Shaping a nanobody against an actinomycete glutaredoxin

The target is a glutaredoxin from Actinomycetes, possibly a single domain of it: MAEGVRGAVLVTLSDREDAEELAEQLLEQGYEPCLVHRDMLAGEDDAEDVDWVIEVHTGPHGGPAVFDEPHLAALAEDYGGFAAAE

The starting binder is a nanobody of 116 residues: QVQLVESGGGLVRTGGSLRLSCAASGSTSSRASMKWYRQAPGLQREWIATIRRSGRTDYASSVEGRFTGSRENEETVYLYLNNLEPEDTAVYYCEVRIARYGRSYWGQGTQVTVSS

Computed backbone of the complex, before any changes:
């Protein structure tokens, strides 16, 4: 079975624990899974200034998270981050 | 687009206290996590504290229990320095990284000098 990454939203923040906290809030709102990892595409000078990504796949409506992209973008912007469909 | 201004530094005796402030202006109206660093003469810059959007704070072990960070509002954080020692003498900087802009912003620093 071929799986393409479709309908996910990547939320990028500048702090790991902020990303983990927002991921927990999203889980409480019904998003699932919410996977937090380091952003491998950011500049990595000294690793002190790396970004963190929350991968958000399915929304509380049962469909792809991209249907909620405006909501996810608004949450990201409140942290100084951004959201992008994958 | 983002400016940070630290204030509150000065000369104090060992055992004294100071409150440092970091005020952000420009596009930081969101409550991105803000960090405090210090740099003593001849030493590398040292992370001191992180004040997160939620209000949660973390501290370097060298200052835990003596320094307290707090967020006043979306643009201003404080760092309370208590029981200061001569080894705390340094320029204190605040920093914020805004992922949407892909960069970090730093203040010019505020000098703290602790006399014996």
């Amino acid at each position: 079975m071929a799986e393409g990454v479709r309908g996910a939203v990547l939320v990028t923040l500048s702090d790991r624990e902020d990303a983990e906290e927002l991921a927990e809030q999203l889980l409480e709102q019904g998003y699932e899974p919410c996977l937090v990892h380091r952003d491998m595409l950011a500049g990595e000078d000294d690793a002190e200034d790396v970004d963190w990504v929350i991968e958000v796949h399915t929304g509380p409506h049962g469909g792809p998270a991209v249907f909620d992209e405006p909501h996810l973008a608004a949450l990201a912007e409140d942290y100084g981050g951004f959201a992008a469909a994958e | 687009q983002v400016q940070l201004v630290e204030s509150g530094g000065g000369l104090v005796r060992t055992g004294g206290s100071l409150r440092l402030s970091c005020a952000a202006s420009g596009s930081t109206s969101s409550r991105a996590s803000m960090k405090w660093y210090r740099q003593a003469p001849g030493l590398q810059r040292e992370w001191i504290a992180t004040i997160r959007r939620s209000g949660r704070t973390d501290y370097a072990s060298s200052v835990e229990g003596r320094f307290t960070g707090s967020r006043e509002n979306e643009e201003t954080v404080y760092l309370y320095l208590n029981n200061l020692e001569p080894e705390d003498t340094a320029v204190y900087y605040c920093e914020v990284r805004i992922a949407r802009y892909g960069r970090s912003y730093w203040g010019q620093g505020t000098q703290v000098t602790v006399s014996s």

The site is strongly acidic. Target helices supply Glu17, Asp18, Glu21, Glu77, Asp78 and Tyr79, and strands supply Thr12, Leu13 and Phe82. Loops add Ser14, Asp15, Gly80, Gly81 and a stretch including Leu41, Asp49 and Asp51.

All structures and outcomes here are computer predictions, not laboratory measurements. Numbering runs sequentially along each chain, without an antibody scheme. Each round modifies the parent sequence, meaning the best design so far.

Q: What does S29L do in CDR1, the nanobody's first binding loop?

A: Predicted binding is essentially unchanged. Neither serine nor leucine makes steady contact with the target, and the parent sequence stays.

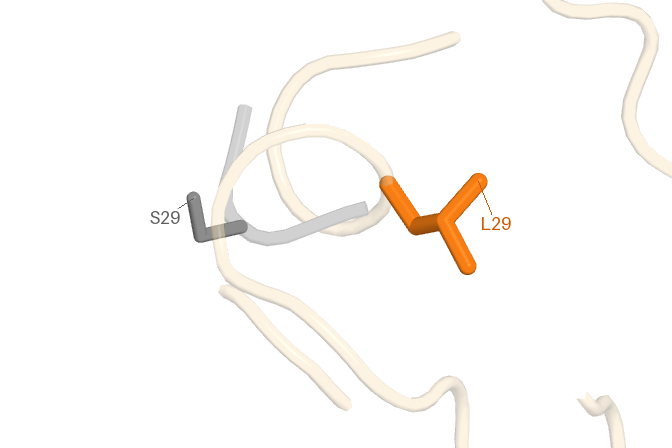
S29L, with the old binder laid onto the new pose and no target residue near enough to draw; close-ups show old side chains in gray, new ones in orange and target residues in blue. Throughout, dashed lines are the polar contacts of just the one model drawn; some don't hold up in repeat predictions, and the text doesn't count them.

Q: How do R52H and S54Y fare together in CDR2?

A: The predicted effect is neutral. Binder Arg52 forms salt bridges with target Asp15 and Glu17, which histidine replaces with hydrogen bonds. Binder Ser54 only grazes target Glu21, whereas tyrosine rests against Glu21 and Tyr79. Elsewhere, framework Arg45 loses its salt bridge to target Glu48. Gains and losses may cancel, and neither swap is kept.

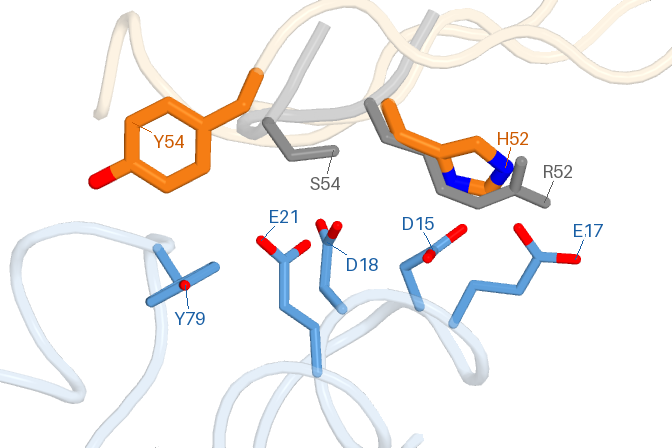
R52H and S54Y with target Asp15, Glu17, Asp18, Glu21 and Tyr79.

Q: What about A32G in CDR1 with G102K in CDR3?

A: This pair is predicted to strengthen binding. Binder position 32 skims the target near Tyr79 before and after. Gly102 has no steady partner, but lysine reaches target Asp39 and Asp51 with salt bridges and lies against Leu41. Binder Ala99 also gains contact with target Phe82 while losing a backbone hydrogen bond to Gly80. A positive charge among acids is the likelier explanation, though this round cannot separate the swaps. Both enter the parent sequence.

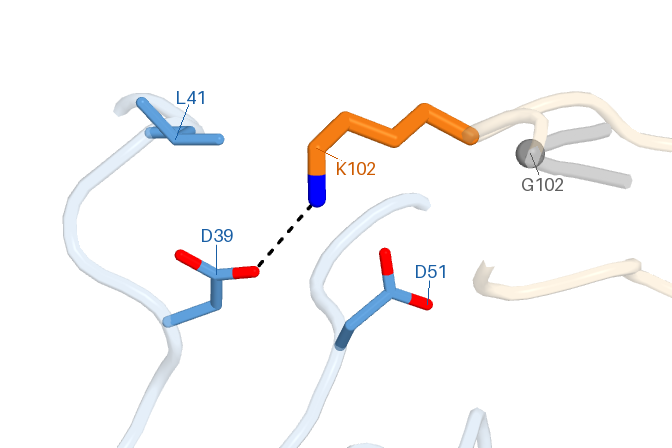
G102K with target Asp39, Leu41 and Asp51.

Q: What happens with R97I and R100P, both in CDR3?

A: Predicted binding is much weaker, and the swaps are dropped. In the parent sequence, Arg97 lies against target Ser14 and Asp49 and pairs with Asp51, while Arg100 leans on target Phe82. The variant cannot be placed reliably, so its contacts are unknown. Lost charge or a backbone constrained by proline could each be responsible.

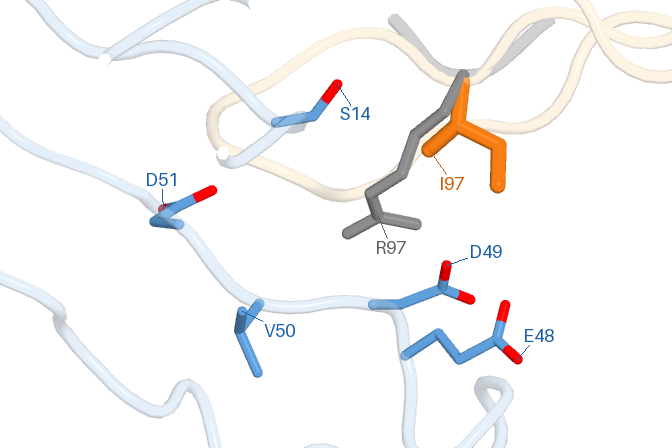
R97I with target Ser14, Glu48, Asp49, Val50 and Asp51.

Q: What does R52L do in CDR2?

A: Expected affinity holds about level, so the parent sequence stands. Leucine gives up the salt bridges to target Asp15 and Glu17 but still touches Glu17. Binder Arg53 gains a salt bridge to target Asp78, and new hydrogen bonds form with Asp18, perhaps compensating. Even well-paired charges can be replaceable.

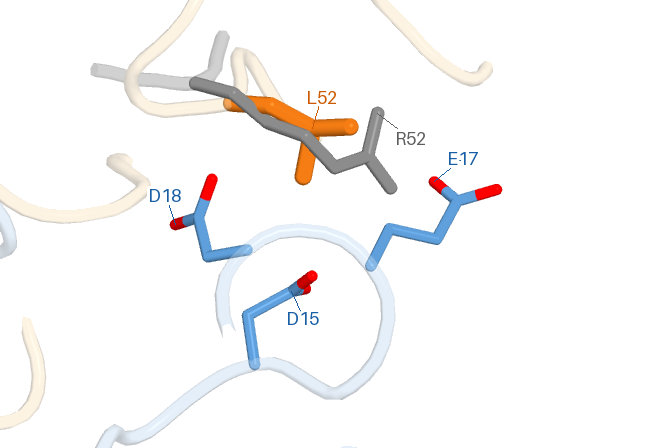
R52L with target Asp15, Glu17 and Asp18.

Q: How does R97K fare in CDR3?

A: It is expected to reduce affinity sharply and is discarded. Lysine still touches target Ser14, but forms its salt bridge with Asp49 instead of Asp51 and loses a backbone hydrogen bond involving Ser14. Since the charge is preserved, arginine's reach and its flat, hydrogen-bonding tip probably matter here.

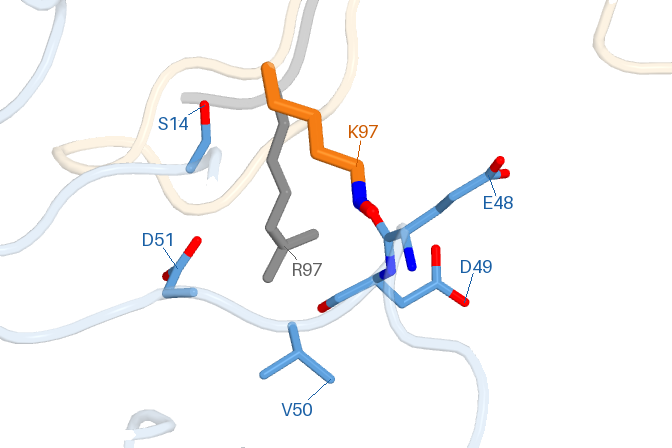
R97K with target Ser14, Glu48, Asp49, Val50 and Asp51.

Q: What comes of S29Y in CDR1?

A: Predicted binding stays much the same. Tyrosine, like serine, merely brushes target Gly80, so the ring adds little and is not kept.

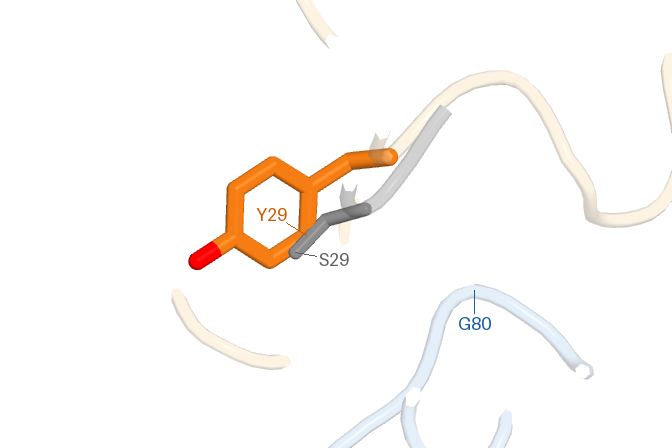
S29Y with target Gly80.

Q: And S54Y by itself in CDR2?

A: Predicted binding is improved, and the swap joins the parent sequence. Where serine hardly reaches target Glu21, tyrosine lies against Asp78 and Tyr79 and hydrogen-bonds to Asp78. Neighboring binder Arg53 gains a salt bridge to Asp78 too. A ring with a polar tip seems to suit this partly aromatic, partly acidic patch. Its earlier neutral showing came with His52 and a different parent sequence, so context appears to matter.

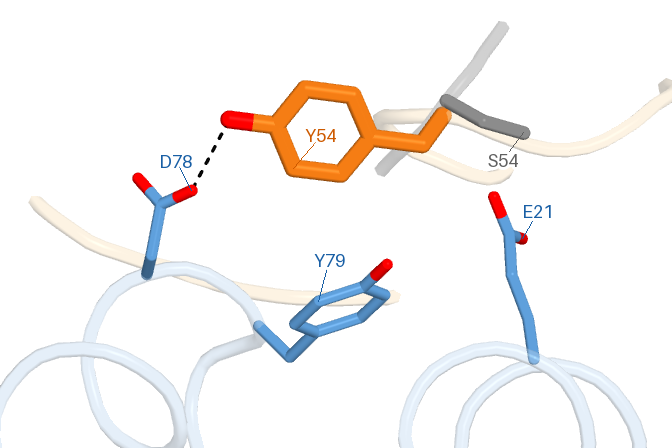
S54Y with target Glu21, Asp78 and Tyr79.

Q: What is the effect of K102I in CDR3?

A: The predicted effect is strongly negative, so lysine stays. Its salt bridge to target Asp39 disappears, and isoleucine makes only glancing contact with Asp51. Binder Tyr54 also loses its close fit against target Asp78. A branched, oily side chain is probably a poor match for these acids, which supports a role for lysine in the earlier paired gain.

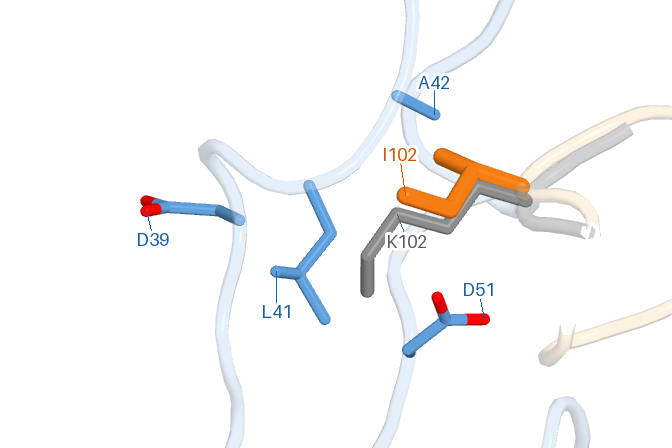
K102I with target Asp39, Leu41, Ala42 and Asp51.

Q: What does A99P do in the same loop?

A: It is expected to enhance affinity and is carried forward. Alanine sits against target Thr12, Leu13 and Phe82. Proline keeps those contacts and extends to Ser14, Asp51 and Gly81. Its compact ring likely fills this less charged spot more fully and may also stiffen the loop.

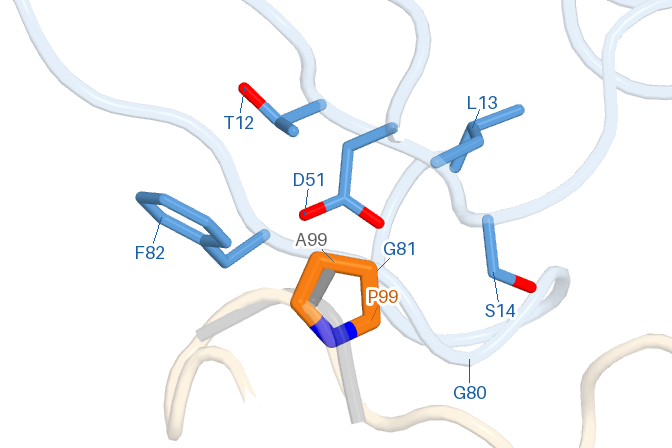
A99P with target Thr12, Leu13, Ser14, Asp51, Gly80, Gly81 and Phe82.

Q: What follows from R103E, a charge reversal in CDR3?

A: There is no appreciable change in predicted binding. Neither residue engages the target steadily, which may be why an added acid is tolerated. The parent sequence keeps arginine.

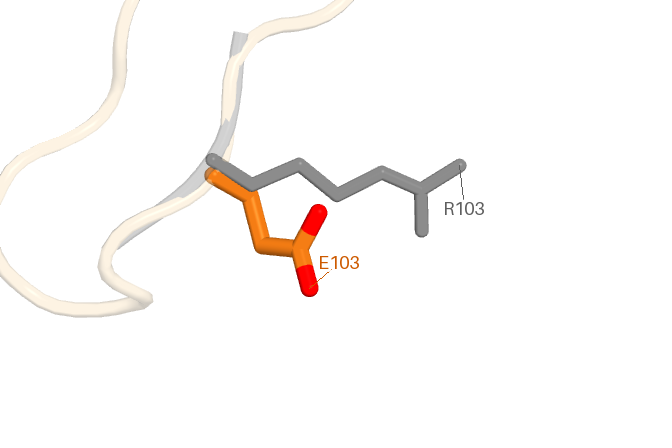
R103E, with no target residue near enough to draw.

Q: How do G55L in CDR2 and R100L in CDR3 fare together?

A: They are predicted to weaken binding greatly, and both are set aside. In the parent sequence, Gly55 grazes target Glu21, while Arg100 pairs with target Glu77 and rests on Phe82. No trustworthy arrangement emerges for the variant. Crowding at position 55 and a lost salt bridge at position 100 are both plausible causes.

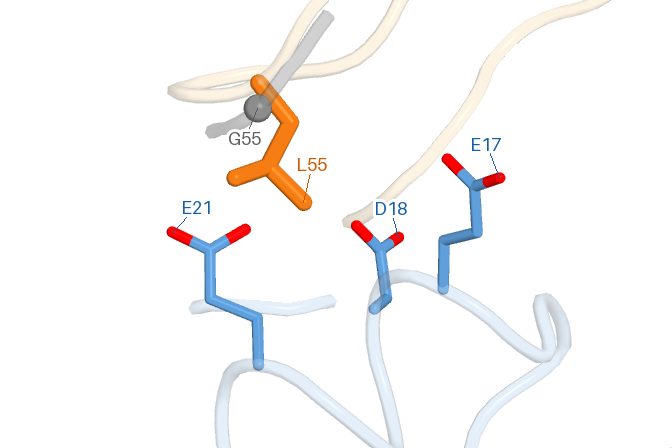
G55L, with the variant laid onto the earlier design's pose, beside target Glu17, Asp18 and Glu21.

Q: What does S29L do in the current parent sequence?

A: Once again, predicted binding is unchanged. This CDR1 position still has no steady target partner, and serine remains.

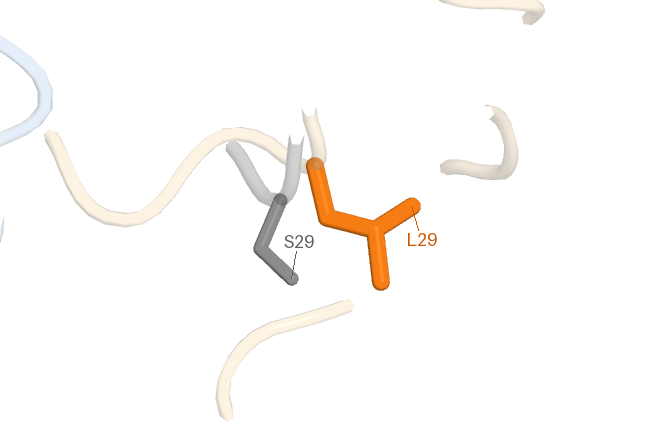
S29L, with no target residue near enough to draw.

Q: What about R53K in CDR2?

A: The predicted effect is negligible, and arginine is retained. Both residues form a salt bridge with target Asp78 and hydrogen-bond to its backbone. Unlike at position 97, lysine reproduces the contacts, which likely explains the tolerance.

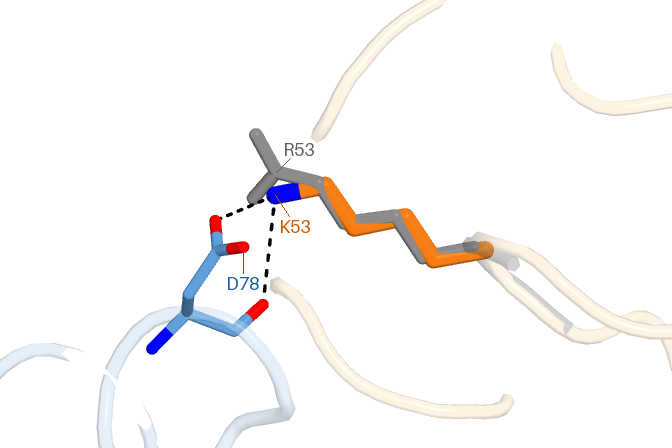
R53K with target Asp78.

Q: How does G55A fare in CDR2?

A: Expected affinity is about the same, so glycine stays. Slight contact with target Glu21 becomes a backbone hydrogen bond, while binder Arg52 loses its salt bridge to target Glu17. A methyl group fits, but that does not show whether leucine would.

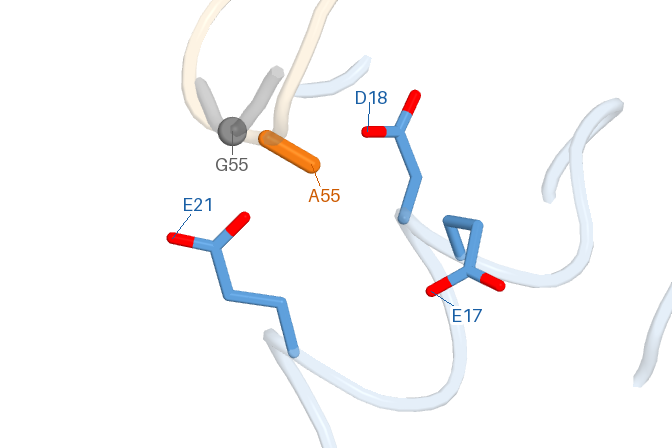
G55A with target Glu17, Asp18 and Glu21.

Q: What happens with S30I and S33R in CDR1?

A: Predicted binding is stronger, and both swaps are adopted. Binder position 30 has no steady target contact either way. Ser33 touches target Asp15 and hydrogen-bonds to Asp18. Arginine gives up that bond but stays against Asp15, hydrogen-bonds to the Ser14 backbone and reaches Asp49 with a salt bridge. Binder Arg56 also gains a salt bridge to target Glu17. The contacts point toward Arg33, although neither swap is tested alone.

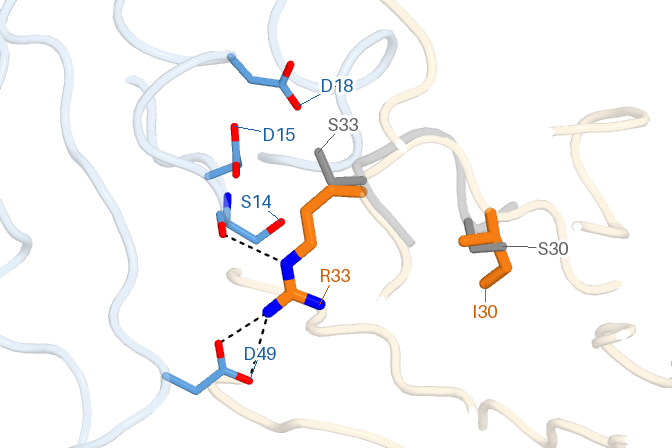
S33R and S30I with target Ser14, Asp15, Asp18 and Asp49.

The best design carries S30I, A32G, S33R, S54Y, A99P and G102K. Its interface is modelled with confidence, and its predicted binding is far stronger than that of the starting nanobody.

Its sequence is: QVQLVESGGGLVRTGGSLRLSCAASGSTSIRGRMKWYRQAPGLQREWIATIRRYGRTDYASSVEGRFTGSRENEETVYLYLNNLEPEDTAVYYCEVRIPRYKRSYWGQGTQVTVSS

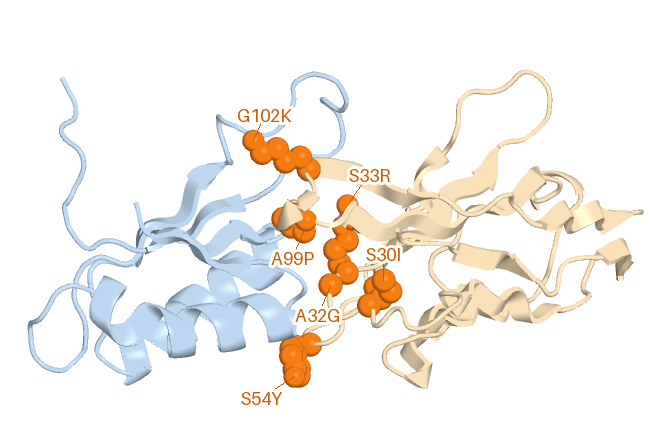
The final complex, with the target in pale blue, the binder in pale orange and side chains that differ from the start as orange spheres.

For this target, the predictions favor positive side chains that reach particular acids. Binder Arg97, paired with target Asp51, is the clearest case, and Arg33 and Lys35 meet nearby Asp49. Binder position 53 accepts arginine or lysine opposite target Asp78. Lysine is favored at binder position 102, although it shows no steady contact in the final model. Between the charges, the predictions favor close fit: binder Pro99 against target Thr12, Leu13 and Phe82, and binder Tyr54 against target Asp78 and Tyr79.

The swaps to avoid are lysine at binder position 97 and isoleucine at 102. Arg100, which meets target Glu77 and Phe82, is prudently kept, though it is only ever replaced alongside another swap. Binder position 52 tolerates uncharged residues, and the changes tried at 29 and 103 make little predicted difference.